Notebook on a nanobody against spider mite phosphomevalonate kinase

The surface covered here is a mostly helical face of phosphomevalonate kinase from Tetranychidae, the spider mite family. It mixes greasy and aromatic side chains with many charged ones, so a binder must bury the first and satisfy the second. The enzyme phosphorylates phosphomevalonate in the mevalonate pathway. The binder is a nanobody, a single antibody domain that reaches its target mainly through three loops, CDR1, CDR2 and CDR3.

Every structure and every verdict below comes from computed interface predictions, not from measured affinities. Whether any of these designs really binds is unknown.

Target sequence: MSGKPVLVVILSGKRKSGKDFVAELIEKRYRNGLAVIHISKPIKQKYAELHGAAFDELMKASEYKEQFRLDMVKWSEKEKLDRNDQAYFLKLAIELEKAQERKVWLVADARRPADIGYFDSPQFDSVEIIKVRIQATDETRKSRGWMFTKNIDDATTECGLDNFTDWTHVIDNNGTCDELVERLNVIFDKIDQALT
Starting nanobody: QVQLQESGGGLVQAGGSLRLSCAASGITFSNAVLAWYRQTPGKQRERIAIIFIFGSTVYVDSVKGRFTISRDDAKNTMYLQMNSLIPEDTAVYYCNLGRLPLSDVEKFWGRGTQVTVSS

Predicted starting complex, target first:
């Protein structure tokens, strides 16, 4: 591969909307056939190194996880501002996953306009970009264990795309797994075609 | 040359209070995570309090409600207010600074200060 994908699939959704399940489903369906890009991964890795403990163990303690996340988000926002590059961590995530070796990229955790707008750059003019919003009602999210949490659910990491309307697909996830898979077929068809 | 200097340790009666300070030279607290550790003879060093880059704090259960970590980035100084001290708090206390540059994490330790709590 010469460094450009054929297709970029950008996933977005609020906490407990099922976005992470969709990302996992796509990853398992296609295995190593696509690059799975988590913008948060280089952020979490570098920030976790400061704490001198295994990342997974730190995230098990609920109080530590919440404080870690809040401080990490503030740190990452300051880094992007200081560098005048709102796509800085997205670009690091692309490099970390060696995405240039794959025809299809899955951006699993877009949360900000810049996470989508980076792909409007001229270098992607020949690339198909599909922008997917996974959504669920508040009732469904609560049934999955969501509780509104101040400074998380009202923060830009959750609300940053509330005014974005240029979605290629909006996928409702209020029902069964089989119903979700059926609604995802339009995405699977695009990925299948790009991998052919 | 980076140096961290603890101060404020000493002997105190059970129930008493101490305030530890950790002053930095040769480095600023910008993008730094700061922590207090303690070590008793024959045991591994234990992280007891941590203060994150923008001020959030976490404590181990044994010191929650009694100890307060704080930072003053303008003075390059971190503090540990220790109240309601018990003999089990007797240890050498170390400050720790972790600074996150883009490529690597830098970590620095103080030399330690003794806290002794008499019954």
């Amino acid at each position: 591969m010469s460094g450009k994908p054929v297709l970029v699939v950008i996933l977005s959704g609020k906490r407990k909307s099922g976005k992470d399940f969709v990302a996992e489903l796509i990853e398992k369906r296609y295995r190593n056939g696509l690059a799975v890009i988590h913008i948060s991964k280089p952020i979490k890795q570098k920030y976790a190194e400061l704490h001198g403990a295994a990342f997974d163990e730190l995230m098990k303690a609920s109080e530590y996880k919440e404080q870690f996340r809040l401080d990490m988000v503030k740190w990452s926002e300051k880094e992007k501002l200081d560098r005048n590059d709102q796509a800085y961590f997205l670009k690091l995530a692309i490099e970390l996953e060696k995405a240039q070796e794959r025809k299809v990229w899955l951006v699993a955790d877009a949360r900000r306009p810049a996470d989508i707008g980076y792909f409007d750059s001229p270098q992607f003019d020949s690339v198909e970009i599909i922008k997917v919003r996974i959504q669920a009602t508040d009732e469904t999210r609560k049934s999955r264990g969501w509780m509104f949490t101040k400074n998380i659910d009202d923060a830009t990491t959750e609300c940053g795309l509330d005014n974005f309307t240029d979605w290629t697909h909006v996928i409702d996830n209020n029902g069964t797994c089989d119903e979700l898979v059926e609604r995802l077929n339009v995405i699977f068809d695009k990925i299948d075609q790009a991998l052919t | 040359q980076v140096q961290l200097q603890e101060s404020g340790g000493g002997l105190v009666q059970a129930g008493g209070s101490l305030r530890l300070s950790c002053a930095a030279s040769g480095i600023t607290f910008s993008n730094a995570v700061l922590a207090w550790y303690r070590q008793t003879p024959g045991k591994q060093r234990e992280r007891i309090a941590i203060i994150f880059i923008f001020g959030s704090t976490v404590y181990v259960d044994s010191v929650k409600g009694r100890f307060t970590i704080s930072r003053d980035d303008a003075k390059n100084t971190m503090y540990l207010q220790m109240n309601s001290l018990i003999p089990e708090d007797t240890a050498v206390y170390y400050c720790n600074l972790g600074r996150l540059p883009l490529s690597d994490v830098e970590k620095f330790w103080g030399r330690g200060t003794q806290v002794t709590v008499s019954s």

Residues are numbered sequentially along each chain, not by an antibody scheme. On the target, the face includes Lys46, Leu50, His51, Tyr64, Phe68, Trp75, Glu79 and Arg83. The starting nanobody has no reliable predicted placement on it, so its contacts cannot be described. It serves as the first incumbent.

The first mutant is Phe52Leu/Leu102Phe, one change in CDR2 and one in CDR3. With no trustworthy starting pose, neither old residue has a known partner. The mutant is predicted to bind far more tightly and becomes the incumbent. Leu52 now rests against target Phe68 and Asp71, and Phe102 against Glu79 and Arg83. A smaller apolar side chain may suit the spot beside Phe68, but the two mutations are not separated.

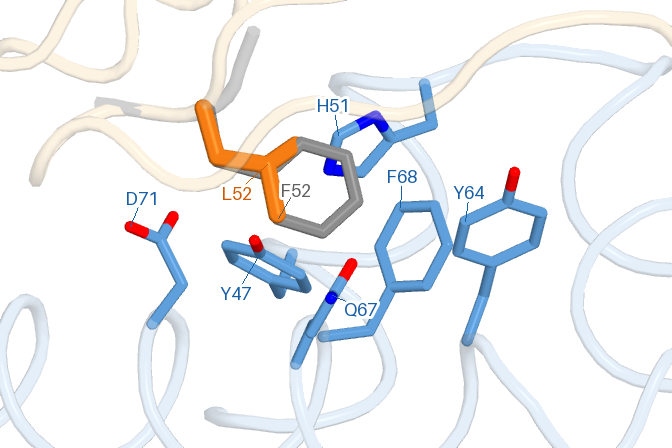
Close-up of Phe52Leu, with the old side chain in gray, the new one in orange and target residues including Gln67, Phe68 and Asp71 in blue. Each close-up shows one of several predicted models, with close polar atoms joined by dashes; the text follows the consensus of the predictions, so the two can differ.

Next comes Ser103Asp/Lys107His, both in CDR3. Ser103 uses its backbone to hydrogen-bond target Lys46, while Lys107 only grazes Glu49 to Gly52. The calculation favors the pair, and it is carried forward. Asp103 keeps the backbone bond and adds a hydrogen bond to Tyr88; the His107 side chain bonds the backbone of Glu49 and lies against Leu50. The likely gain is polar groups that find partners, though a few neighboring contacts are lost.

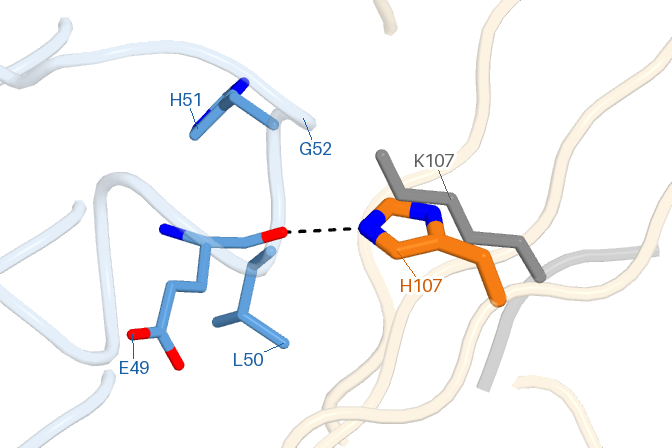
Close-up of Lys107His beside target residues Glu49, Leu50, His51 and Gly52.

Asn31Asp/Val105Ile changes CDR1 and CDR3. Asn31 lies against target Lys78 and Glu79 and hydrogen-bonds Glu79; Val105 fills a space by Lys46, Glu49 and Leu50. This mutant is predicted to bind far more weakly, and the incumbent stays. Its placement is no longer reliable, so there are no new contacts to read. A negative charge near Glu79 is a plausible problem, but the contacts cannot confirm it.

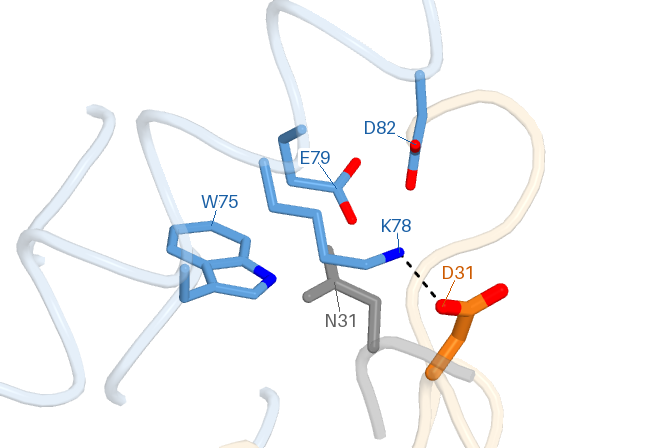
Close-up of Asn31Asp near target residues Trp75, Lys78, Glu79 and Asp82.

The following mutant, Val58Thr/Leu100Phe, touches CDR2 and CDR3. Val58 sits against target Tyr64 and Phe68. Leu100 covers Lys46 and Trp75, and its backbone hydrogen-bonds Arg83. The change is expected to hurt binding badly, so it is dropped. Thr58 meets the same residues, and Phe100 reaches further, to Glu79, Tyr88 and Phe89. More contact does not mean a better score here; perhaps the larger ring fits poorly, or the more polar Thr58 costs something.

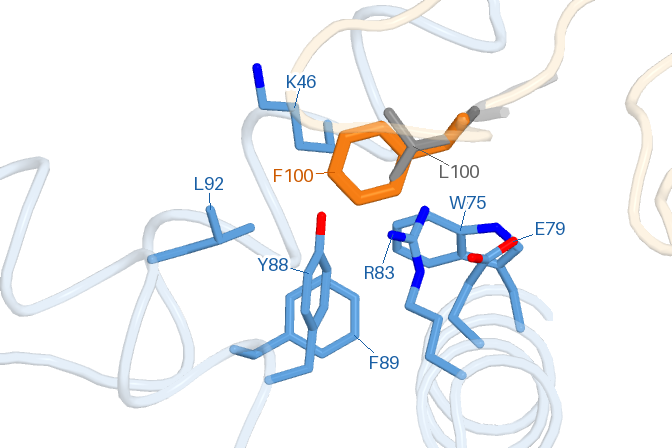
Close-up of Leu100Phe among target residues Lys46, Trp75, Glu79, Arg83 and Tyr88.

Asn31Asp returns with a different partner in Asn31Asp/Val58Phe. As before, Asn31 contacts Lys78 and Glu79, and Val58 contacts Tyr64 and Phe68. The calculation strongly disfavors the mutant, and the incumbent holds. Asp31 gains a salt bridge with target Lys78 but lies close to the like charge of Asp82. Phe58 adds Gln67, while neighboring Leu52 loses both Gln67 and Phe68. The bulk of Phe58 may be what disturbs Leu52.

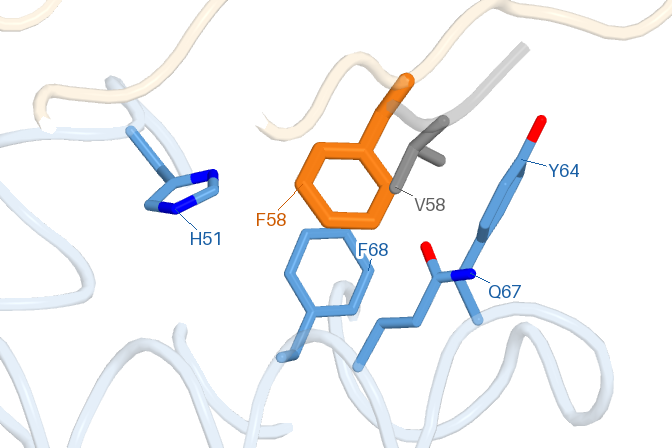
Close-up of Val58Phe near target residues His51, Tyr64, Gln67 and Phe68.

Val58Phe/Asp103Ser pairs the same CDR2 mutation with a return to serine in CDR3. Asp103 holds Lys46 through its backbone and also hydrogen-bonds Tyr88. Binding is predicted to diminish, and the mutant is set aside. Phe58 again reaches Gln67 at the expense of Leu52, and Ser103 keeps Lys46 but not Tyr88. Binder Lys64 also loses its salt bridge with target Glu63. The missing polar contacts are a likely part of the cost.

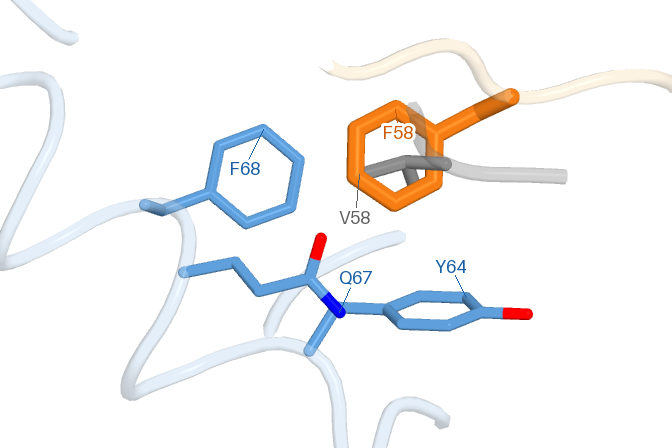
Close-up of Val58Phe near target residues Tyr64, Gln67 and Phe68.

In Ile53Val/Phe102Gly, Ile53 of CDR2 rests on target Trp75 and its backbone bonds Asp71, while Phe102 of CDR3 bonds Arg83 and Tyr88 through its backbone. The mutant is predicted to bind about as well as the incumbent, which is kept. Val53 and Gly102 preserve all of those contacts. Since the Phe102 side chain has no listed contact of its own, its removal may cost little.

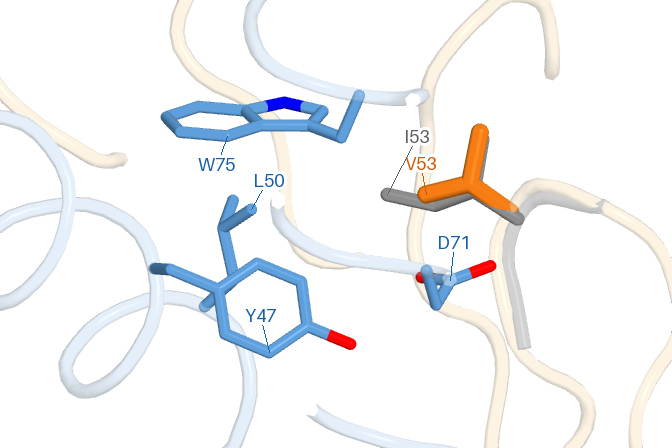
Close-up of Ile53Val near target residues Tyr47, Leu50, Asp71 and Trp75.

Ser56Gly/Phe102Gly repeats the CDR3 mutation beside a new one in CDR2. Ser56 has only marginal contact with target Gln67, and Phe102 has the backbone bonds just described. This version is predicted to boost binding and becomes the incumbent. Both glycines keep the old contacts, while Asp103 gains a salt bridge with Arg83 and Asp104 one with Lys46. Those paired charges may explain the gain, though Asp104 found Lys46 in the previous mutant too, without any clear benefit.

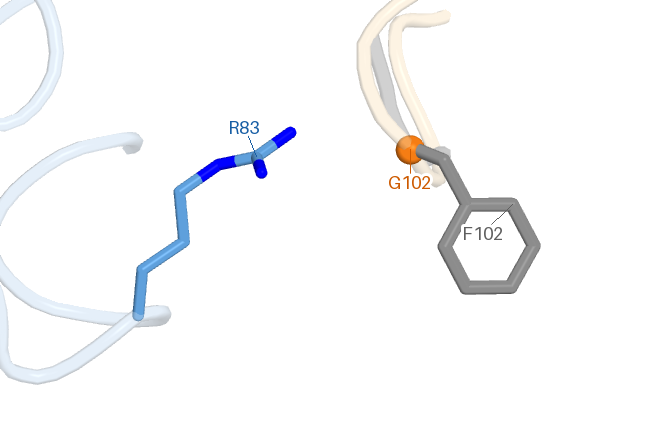
Close-up of Phe102Gly beside target residue Arg83.

Pro101Leu/Asp104Ser stays within CDR3. Pro101 lies at the edge of the contact, near Arg83, and Asp104 forms the salt bridge with Lys46. The mutant is expected to help, and it replaces the incumbent. Yet Leu101 has no lasting contact and Ser104 only brushes Lys46. The backbone of Thr57 gains a hydrogen bond to Gln67, while Arg47 loses contacts with His51. The contacts do not explain the improvement.

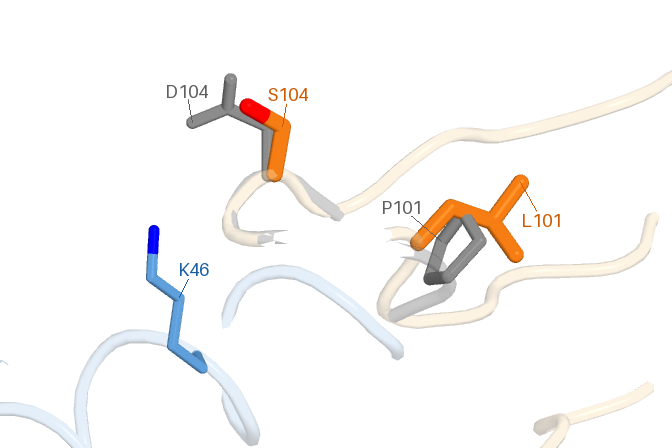
Close-up of Pro101Leu and Asp104Ser near target residue Lys46.

Now Asn31Asp/Gly102Leu. Asn31 touches Trp75 and Lys78 and hydrogen-bonds both Glu79 and Asp82; the Gly102 backbone bonds Arg83 and Tyr88. The mutant is predicted to bind more weakly, and the incumbent remains. Asp31 forms a salt bridge with Lys78 but sits near two target acids, and Leu102 loses the bond to Tyr88. Charge repulsion at position 31 probably offsets the new salt bridge.

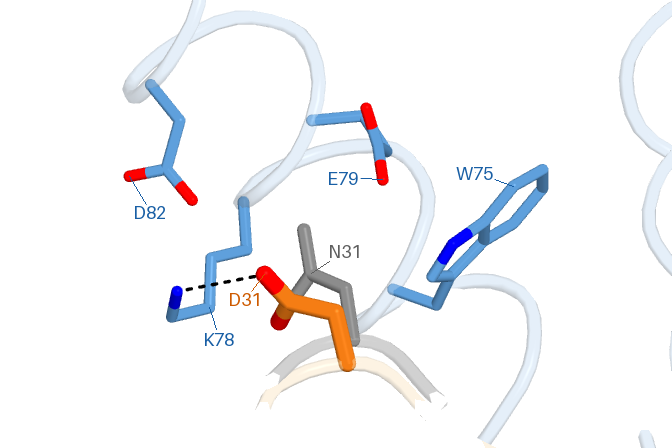
Close-up of Asn31Asp near target residues Trp75, Lys78, Glu79 and Asp82.

Leu52Tyr/Leu100Lys alters two apolar residues. Leu52 covers Gln67, Phe68 and Asp71, and Leu100 covers Trp75 and Glu79. The calculation disfavors this mutant by a wide margin, and it is rejected. No reliable placement remains to inspect. Both mutations put more polar side chains where leucine had apolar contact, which may be the trouble.

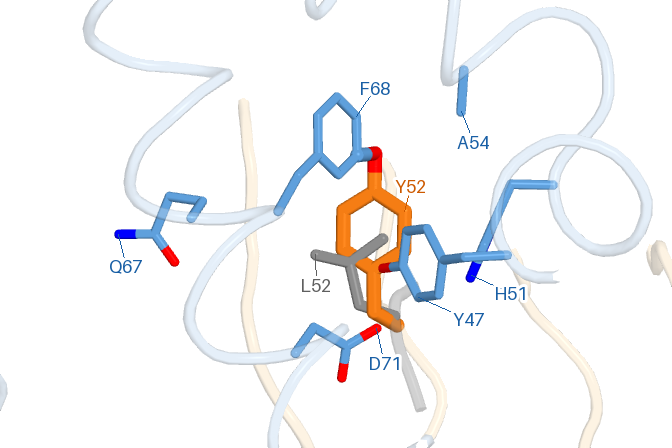
Close-up of Leu52Tyr near target residues His51, Gln67, Phe68 and Asp71.

Thr57Ser/Tyr59Phe makes two small changes in CDR2. The Thr57 backbone bonds Gln67, and Tyr59 scarcely meets Tyr64. Predicted binding is essentially unchanged, so the incumbent is retained. Ser57 loses the bond and Phe59 stays marginal, while Arg47 regains His51 and Asn31 bonds the backbone of Trp75. Small losses and gains may simply balance.

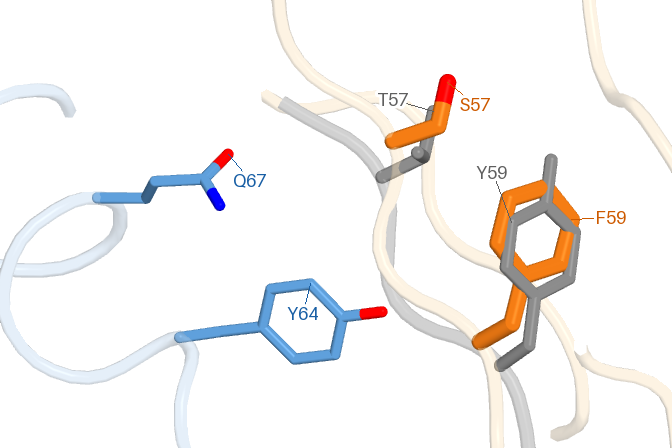
Close-up of Thr57Ser and Tyr59Phe near target residues Tyr64 and Gln67.

Val33Phe/Leu100Trp enlarges one residue in CDR1 and one in CDR3. Val33 lies against Leu50 and His51, Leu100 against Trp75 and Glu79. The mutant is predicted to bind much more weakly and goes no further. Phe33 keeps its neighbors, and Trp100 gains Lys46 and Glu49, but Phe54 loses Trp75 and Lys78. The added bulk may shift the loops out of a better fit.

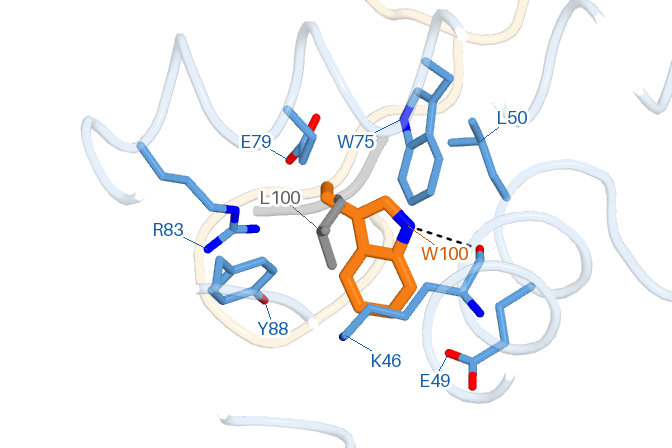
Close-up of Leu100Trp among target residues Lys46, Glu49, Trp75 and Glu79.

Gly56Ile/Gly102Leu fills both glycine positions. Gly56 just reaches Gln67, and the Gly102 backbone bonds Arg83 and Tyr88. This is expected to hurt, and the incumbent stands. Ile56 makes fuller contact with Gln67 and Leu102 keeps both backbone bonds, but Leu52 loses Gln67 and Phe54 again loses Trp75 and Lys78. Larger side chains may be crowding the loops.

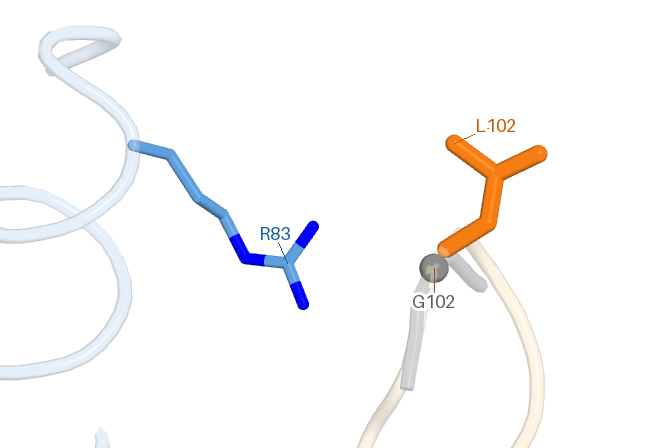
Close-up of Gly102Leu beside target residue Arg83.

Asn31Thr/Val105Ile leaves both sites uncharged. Asn31 has its contacts with Trp75, Lys78, Glu79 and Asp82, and Val105 lies by Lys46, Glu49 and Leu50. The mutant is predicted to diminish binding and is not adopted. Ile105 matches the contacts of Val105, whereas Thr31 loses the hydrogen bond to Asp82 and Phe54 loses Trp75. The lost polar contact is the likelier cause, though the pair is not separated.

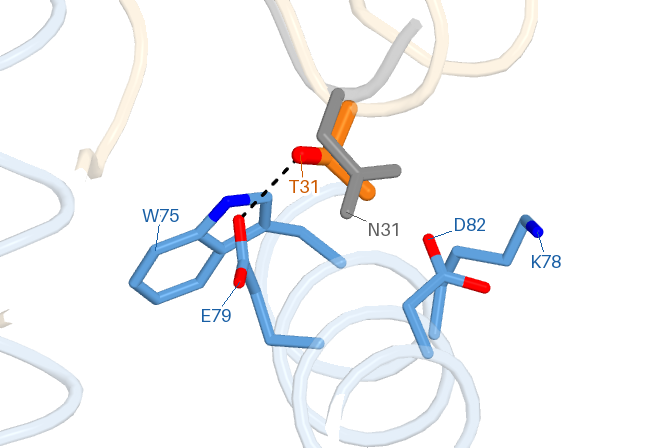
Close-up of Asn31Thr near target residues Trp75, Lys78, Glu79 and Asp82.

The overall best is therefore the Pro101Leu/Asp104Ser mutant, built on the earlier accepted changes. It is predicted to bind far more tightly than the starting nanobody, with a confident interface.

Best nanobody: QVQLQESGGGLVQAGGSLRLSCAASGITFSNAVLAWYRQTPGKQRERIAIILIFGGTVYVDSVKGRFTISRDDAKNTMYLQMNSLIPEDTAVYYCNLGRLLGDSVEHFWGRGTQVTVSS

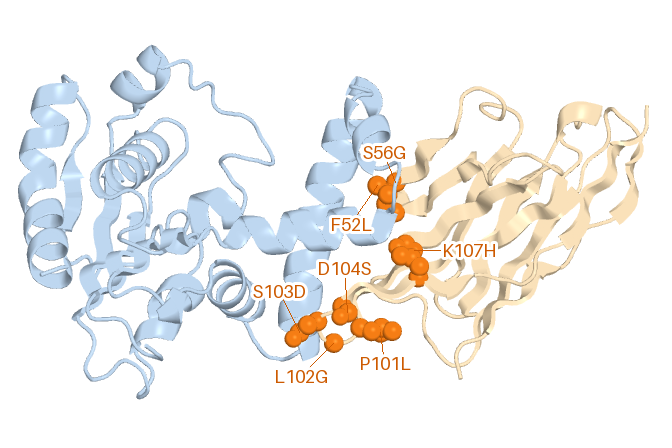
The whole final complex, with the target in pale blue, the binder in pale orange, and side chains that differ from the start shown as orange spheres.

What this target wants, as far as the predictions favor it, is a compact apolar core ringed by well-matched polar contacts. In CDR2, Leu52 and Val58 cover Phe68 and its neighbors, and Phe54 lies over Trp75; medium-sized apolar side chains are favored at 52 and 58. In CDR3, leucine at 100 suits Trp75, since phenylalanine, lysine and tryptophan there all come with large predicted losses, each alongside another mutation. Val105 serves well by Leu50, with no sign that isoleucine improves it.

Around this core, position 31 favors a neutral side chain that can hydrogen-bond Glu79 and Asp82. Asparagine does this; aspartate fares worse in every pairing, despite a possible salt bridge with Lys78. Asp103 and His107 offer polar contacts to Tyr88 and the Glu49 backbone. Glycine is favored at 102, where the backbone does the work, and leucine there accompanies a loss both times. Things to avoid are extra bulk at 58 and 100, and negative charge beside the target's acids. Most mutations were tried in pairs, so these lessons are leanings, not proofs.